Tuning a minibinder against a LytTR family regulator

A phenylalanine, the only aromatic residue of the site studied here, lies on a strand among helices and loops. It belongs to our target, a LytTR family transcriptional regulator from Bacteroidales, whose sequence here may cover just one domain. Every structure and effect below comes from computer prediction, not measurement.

Target sequence: MKELIFSNSGTELLKIRPEDIIYIEADGNYCCMHLRGGFKQQLWFNRQRFISIISSQLRDEKPTFIVVGRSYIINMAYIFRINPVQSEVVLFDSAAPAQTSLHASQEALNRLKKEILAINQTKDYE

Starting minibinder, 63 residues: MSYPDELDEDAILLLIFGNKKGNPVLIYLAKDKVYVVIIDKDGDIDVKVYTPEEYERIRHKLQ

Predicted structure:
Amino acid sequence: MKELIFSNSGTELLKIRPEDIIYIEADGNYCCMHLRGGFKQQLWFNRQRFISIISSQLRDEKPTFIVVGRSYIINMAYIFRINPVQSEVVLFDSAAPAQTSLHASQEALNRLKKEILAINQTKDYE
Amino acid sequence: MSYPDELDEDAILLLIFGNKKGNPVLIYLAKDKVYVVIIDKDGDIDVKVYTPEEYERIRHKLQ
């Protein structure tokens, strides 16, 4: 499993395993990386830069990251529950004391459901 | 990385993962199109365009 290397500022270097990233929360200018175990790491660059970094370094078939709305990039391995009617997706991290609940539009969550079903239906077709 | 010029301006990134060869794959959605972008180990970018129906038939081969 190859680790991701982020130059977060001119002097800070981050070394992160892709499977430890639960989700990225973006605010237009900057990102917050939410890691397994409840750690949060502020990133001093925008979502597009984050995407550029991981798209140049990801090597393994898993994890798969999915873009949800303009605010989130989610590691699909942590998705536990999706409720589009209530605009909620719940992520579960066995290393943390509580579940994470994220808000996203019904349309974004219906798309997320379709992607999960499509991936599992490929594996479950037999 | 500079994304290829052939992507529609309204294309949105949906999925990011690695394929079996260890190359990053990005899936973009646009009107009636799906862009599959694969970046090889040398940094060369391959872009293929599918209709949504074509993409659904081949997507299992990408992972």
């Amino acid at each position: 499993m190859k680790e991701l290397i982020f130059s977060n500022s001119g002097t800070e270097l981050l070394k992160i395993r892709p499977e430890d990233i639960i989700y990225i929360e973006a605010d237009g200018n900057y990102c917050c990386m939410h890691l397994r175990g409840g750690f949060k790491q502020q990133l001093w660059f925008n979502r597009q830069r984050f995407i550029s970094i991981i798209s140049s370094q990801l090597r393994d078939e898993k994890p798969t990251f999915i873009v949800v709305g303009r605010s989130y990039i989610i590691n699909m391995a942590y998705i536990f529950r999706i409720n589009p009617v209530q605009s909620e997706v719940v992520l579960f991290d066995s290393a943390a004391p509580a579940q994470t609940s994220l808000h996203a539009s019904q349309e974004a969550l219906n798309r997320l459901k379709k992607e999960i079903l499509a991936i599992n239906q490929t594996k479950d077709y037999e | 990385m500079s994304y290829p010029d052939e992507l529609d301006e309204d294309a949105i990134l949906l999925l990011i993962f690695g394929n079996k060869k260890g190359n990053p794959v990005l899936i973009y959605l646009a009107k009636d199109k799906v862009y599959v972008v694969i970046i090889d180990k040398d940094g060369d970018i391959d872009v293929k365009v599918y209709t949504p129906e074509e993409y659904e038939r081949i997507r299992h081969k990408l992972q």

In the starting model, binder Leu14 and Ile16, on the first strand, form backbone hydrogen bonds with target Val67 and Phe65. The binder's second strand meets target Ser55 and Arg111, and its helix reaches target Glu115. Each mutant is made from and compared with the baseline, the best design so far.

Is the p.Leu15Gln mutant better, worse or the same as the baseline for binding the target?

Prediction: Far worse. Binder Leu15, on the first strand, rests against target Ile66, and with glutamine the binder has no reliable placement. A polar amide is probably a poor partner for that hydrophobic side chain.

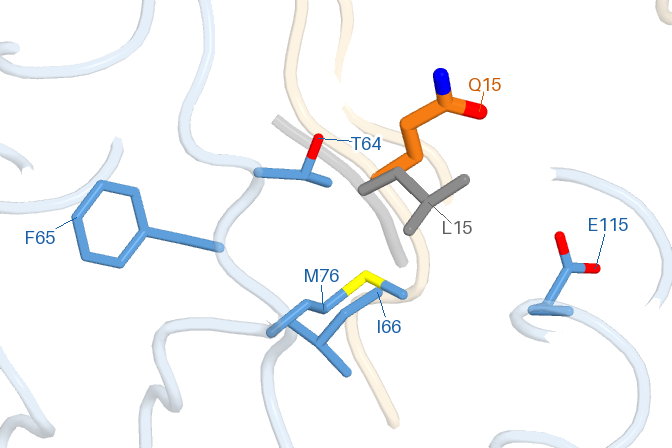
Close-up of p.Leu15Gln, with the old side chain gray, the new one orange, and target Thr64, Phe65, Ile66, Met76 and Glu115 blue. In every panel, a dashed line is a polar contact in that particular model; the discussion ignores those that don't recur across predictions.

Is binding to the target diminished in the p.Lys41Glu mutant?

Prediction: No, it is essentially undiminished. Neither lysine nor glutamate at this binder loop position keeps a steady contact with the target, which may be why reversing the charge matters so little. The replacement is not kept.

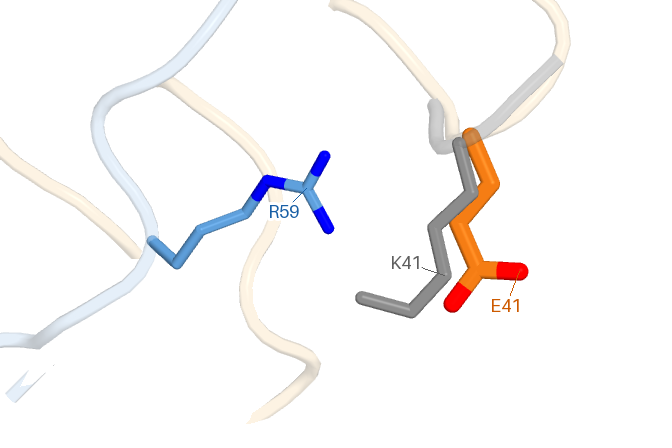
The p.Lys41Glu replacement, shown with target Arg59.

Does p.Leu29Asp leave binding unchanged?

Prediction: No, binding goes down. Binder Leu29, on the second strand, lies against target Arg111, which aspartate only grazes. The binder shifts, gaining contacts with target Arg70 and Ser105 but losing its backbone bond to Val67. Nonpolar contact with the arginine seems more useful here than a short side chain of opposite charge.

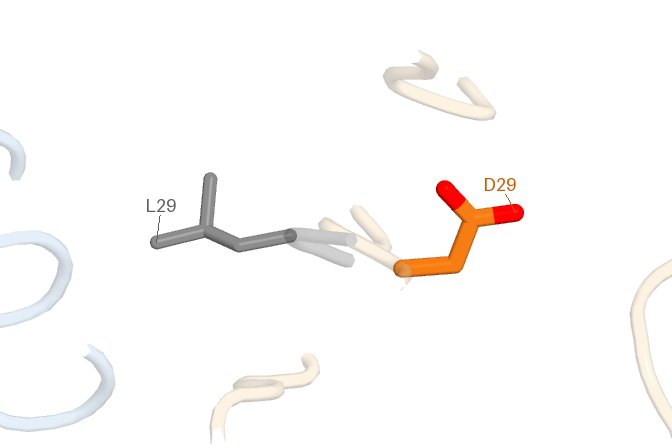
The p.Leu29Asp replacement, with the old binder laid onto the new pose.

In which direction does binding move with p.Leu26Glu?

Prediction: Sharply downward. Binder Leu26, on the second strand, sits against target Ser55, and the mutant finds no convincing position on the target. A likely reason is the cost of drawing a charged group out of water to lie against this helix.

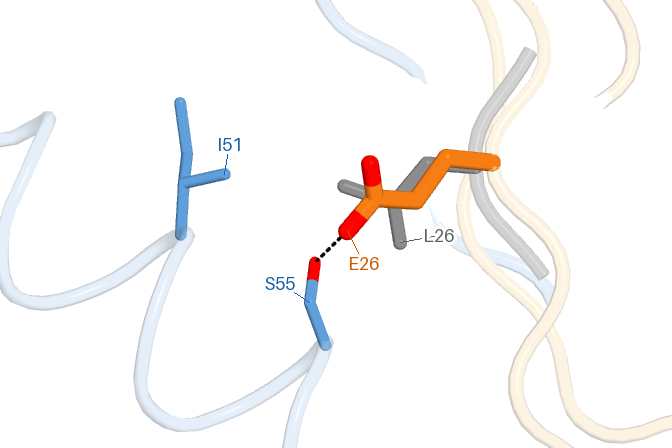
The p.Leu26Glu replacement, with target Ile51 and Ser55.

Does the mutant carrying p.Leu14Phe and p.Leu26Ala represent an improvement in binding?

Prediction: No, a regression. Binder Phe14 keeps the leucine's contacts with target Ile66, Arg111 and Glu115, and its backbone bond to Val67. Binder Ala26 no longer reaches target Ser55, and binder Ile39 loses it too. Thinner packing there could explain the decline, though neither replacement is tested alone.

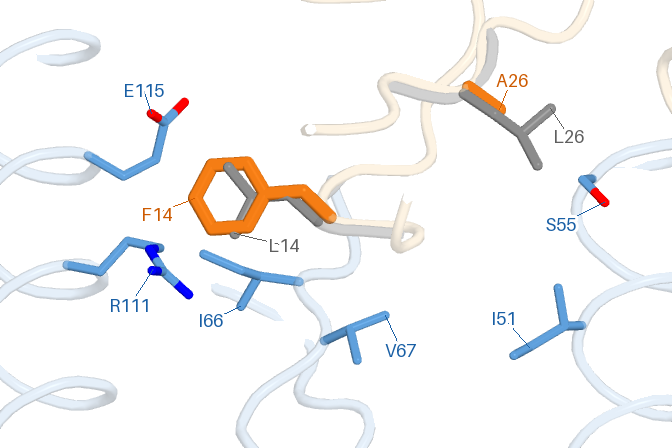
The p.Leu14Phe and p.Leu26Ala replacements, with target Ile51, Ser55, Ile66, Val67, Arg111 and Glu115.

With p.Leu14Glu and p.Ile16Pro, is binding better, worse or the same?

Prediction: Worse. The binder shifts, and both first-strand positions lose their backbone bonds to the target strand. Binder Glu14 brings a negative charge close to target Glu115, while binder Pro16 touches target Ile54 and Ser55 but gives up Ile51. Charge repulsion and proline's lack of a backbone amide hydrogen may both contribute.

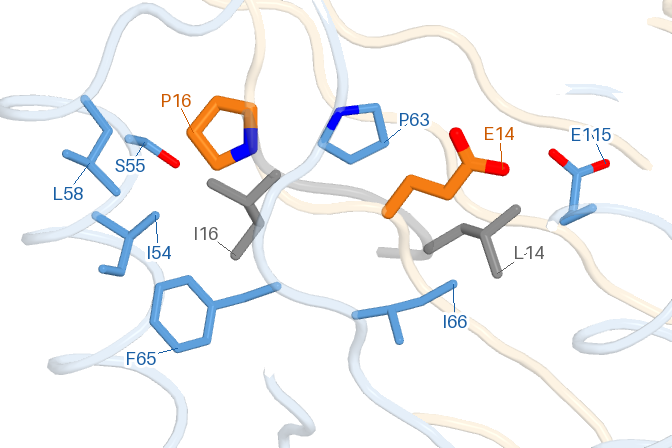
The p.Leu14Glu and p.Ile16Pro replacements, with target Ile54, Ser55, Phe65, Ile66 and Glu115.

Is binding diminished in the p.Met1Leu mutant?

Prediction: No, it stays about level. The binder's first residue trades a backbone hydrogen bond to target Ser52 for packing against it, and binder Ile39 loses touch with target Ser55. These contacts appear to matter little, and the starting design remains the baseline.

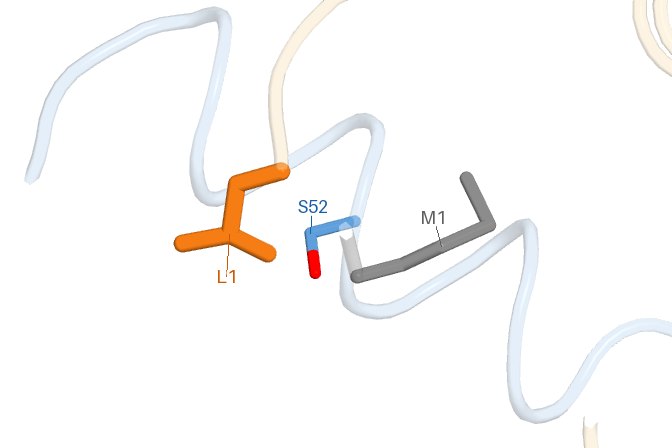
The p.Met1Leu replacement beside target Ser52, with the old binder laid onto the new pose.

Do p.Asn23Phe and p.Arg59His together leave binding unchanged?

Prediction: No, binding goes down. Binder position 23, on the second strand, only brushes a target loop with either side chain. On the binder's helix, Arg59 forms a salt bridge with target Glu115, whereas histidine offers a hydrogen bond and added contact with target Ile119. Losing that charge pair may outweigh the gains, including a salt bridge from binder Glu56 to target Lys114, but the phenylalanine could share responsibility.

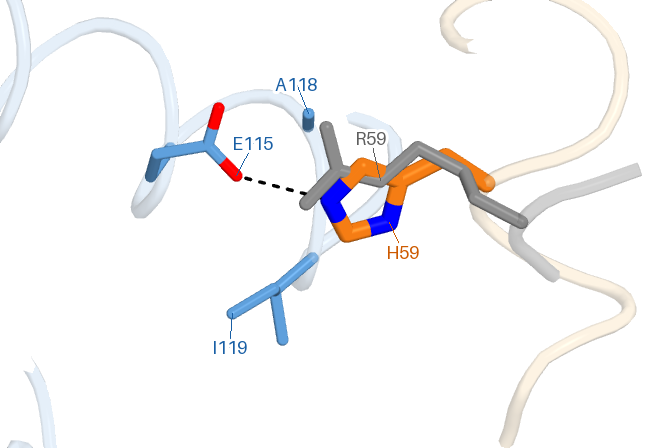
The p.Arg59His replacement, with target Glu115, Ala118 and Ile119.

Which way does binding move with p.Leu13Phe?

Prediction: Steeply downward. Binder Leu13, on the first strand, nestles against target Ile51 and Val67, and with phenylalanine no dependable complex emerges. Both side chains are hydrophobic, so the trouble is probably shape: the larger, rigid ring may not fit.

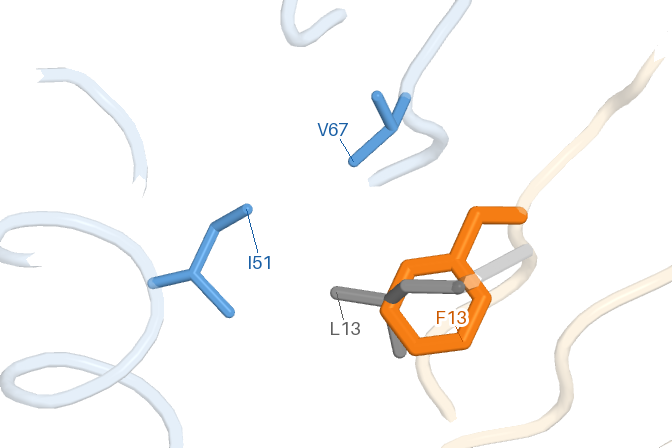
The p.Leu13Phe replacement, with target Ile51 and Val67.

Does combining p.Leu14Pro and p.Gly18Tyr improve binding?

Prediction: No, it is a large regression. In the baseline, binder Leu14 and Gly18 tie the first strand to the backbone of target Val67 and Asp60, respectively. The mutant cannot be placed with confidence. Proline may disrupt strand pairing and tyrosine may crowd the target loop, but their effects cannot be separated.

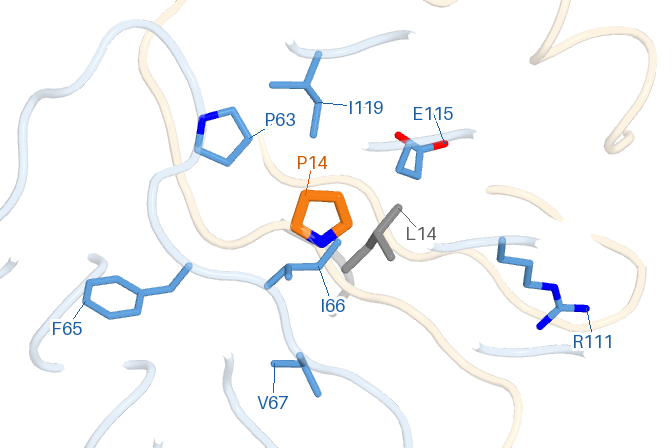
The p.Leu14Pro replacement, with target Phe65, Ile66, Val67, Arg111 and Glu115.

Is the mutant with p.Leu14Tyr and p.Leu29Phe better, worse or the same as the baseline?

Prediction: Far worse. Binder Tyr14 retains target Ile66 but loses Arg111, Glu115 and the backbone bond to Val67, while binder Phe29 touches target Arg111 and Glu115. The binder shifts, its Leu13 leaving target Ile51 and its Leu26 leaving target Ser55. Two rings beside the same target helix may be too bulky together.

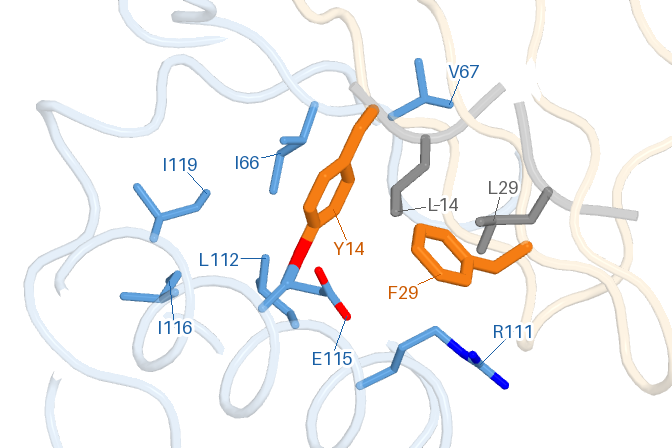
The p.Leu14Tyr and p.Leu29Phe replacements, with target Ile66, Val67, Arg111 and Glu115.

Is binding diminished in the mutant with p.Leu15Arg and p.Gly22Glu?

Prediction: Yes, greatly diminished. In the baseline, binder Leu15 contacts target Ile66, while binder Gly22, on the second strand, skims target Leu58 and Arg59. The mutant has no trustworthy bound arrangement. As with glutamine, losing the hydrophobic side chain at position 15 is a plausible cause, although the glutamate may add to it.

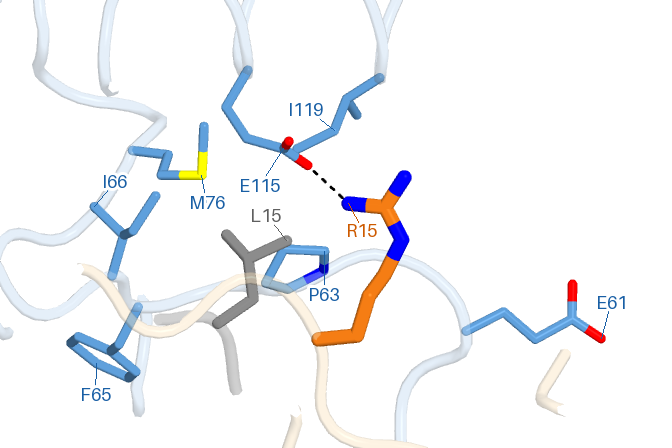
The p.Leu15Arg replacement, with target Phe65, Ile66, Met76, Glu115 and Ile119.

Does p.Pro24Gly leave binding unchanged?

Prediction: No, binding goes up. Binder Pro24, on the second strand, presses on target Ser55, whereas glycine scarcely touches Ser55, Leu58 and Arg59. Binder Ile16 now reaches target Ser55, and binder Gly18 adds a backbone bond to target Glu61. Removing the rigid proline may let the first strand settle closer. This mutant becomes the baseline.

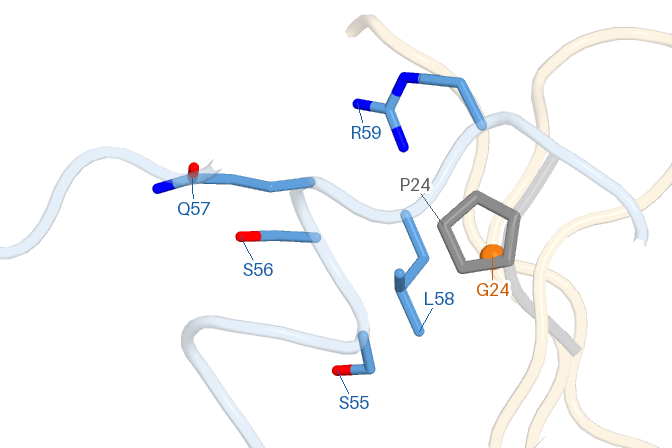
The p.Pro24Gly replacement, with target Ser55 through Arg59.

In which direction does binding move with p.Met1His and p.Gly24Ala?

Prediction: Nowhere much; it stays about flat. Binder position 1 has no lasting target contact in either design. Binder Ala24 restores packing against target Ser55, while the contacts just gained by binder Ile16 and Gly18 disappear. The earlier benefit may therefore owe more to removing proline than to those particular contacts. Neither replacement is kept.

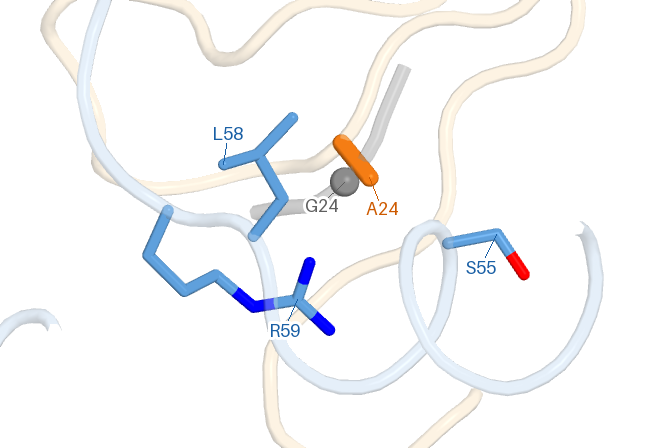
The p.Gly24Ala replacement, with target Ser55, Leu58 and Arg59.

Does the mutant with p.Arg59Glu and p.Gln63Met represent an improvement?

Prediction: No, a regression. Binder position 59 exchanges its salt bridge with target Glu115 for a close pairing of negative charges. At the binder's tail, Met63 touches target Thr64 and Ile119, where glutamine touched Glu61. The loss fits the histidine result in suggesting that the salt bridge is useful, though both mutants carry a second replacement.

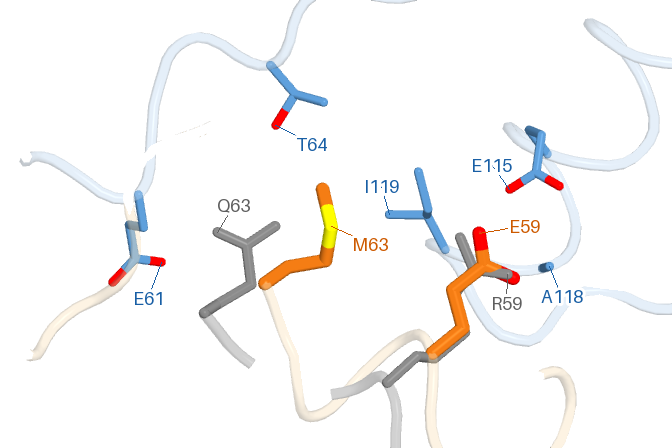
The p.Arg59Glu and p.Gln63Met replacements, with target Glu61, Thr64, Glu115, Ala118 and Ile119.

With p.Ile12Gln and p.Gly18Tyr, is binding better, worse or the same?

Prediction: Far worse. On the binder's first strand, position 12 loses only a glancing contact with target Arg111. Binder Tyr18 gives up glycine's backbone bonds to target Asp60 and Glu61, instead touching Ser55 and hydrogen bonding to the Ile54 backbone. The ring may be too large to sit by the target loop, but its effect is not isolated.

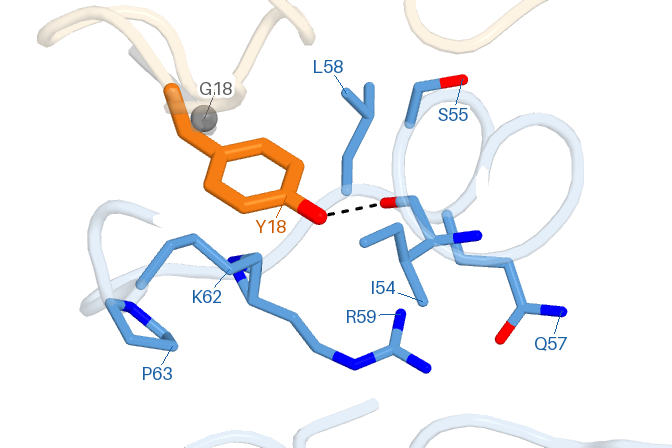
The p.Gly18Tyr replacement, with target Ile54, Ser55, Leu58 and Arg59.

Is binding diminished in the mutant with p.Pro4Phe and p.Gly18Ala?

Prediction: No, it is enhanced. In the binder's opening loop, Phe4 lies against target Gln48, where proline had no steady partner. Binder Ala18 trades the backbone bonds to target Asp60 and Glu61 for packing against target Leu58 and Arg59. Binder Leu29 also regains target Arg111, although binder Glu56 nears the like-charged target Glu115. Added packing from either replacement could explain the gain, and both are kept.

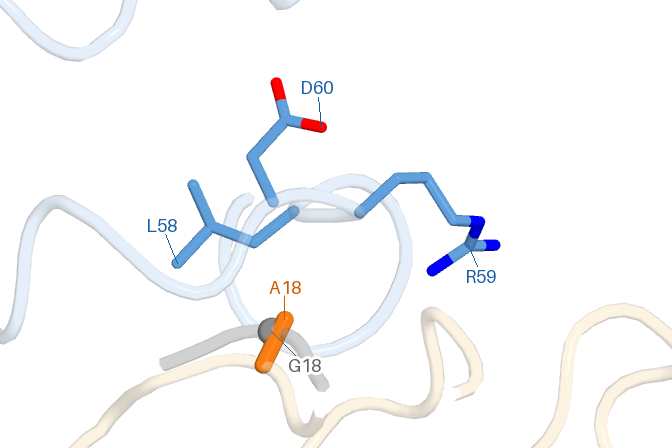
The p.Gly18Ala replacement, with target Leu58, Arg59 and Asp60.

The best design overall carries p.Pro4Phe, p.Gly18Ala and p.Pro24Gly. It is predicted to bind far better than the start, and its interface is modelled with confidence.

Final sequence: MSYFDELDEDAILLLIFANKKGNGVLIYLAKDKVYVVIIDKDGDIDVKVYTPEEYERIRHKLQ

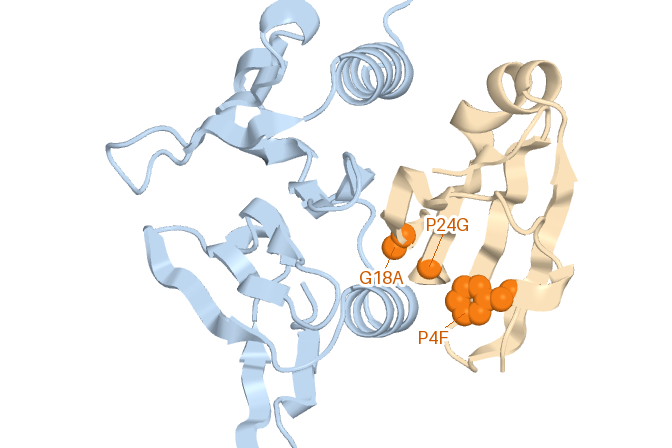
The final complex, with the target pale blue, the binder pale orange and side chains that differ from the start as orange spheres.

The predictions favor a binder strand that pairs with target Phe65 and Val67 and carries aliphatic side chains. Binder Leu13 and Ile16 cover the patch around target Ile51, while binder Leu14 and Leu15 meet target Ile66. In support, they favor leucines at binder positions 26 and 29, against target Ser55 and Arg111, and a positive side chain at binder position 59, facing target Glu115. Small residues are preferred at binder positions 18 and 24, though the benefit of Ala18 is seen only together with Phe4.

The predictions disfavor a ring at binder position 13, a polar side chain at 15, proline at 24 and negative charge at 26 or 29. With less certainty, because the replacements come in pairs, they also argue against proline at 14 or 16, glutamate or a ring at 14, tyrosine at 18, and giving up the binder's Arg59.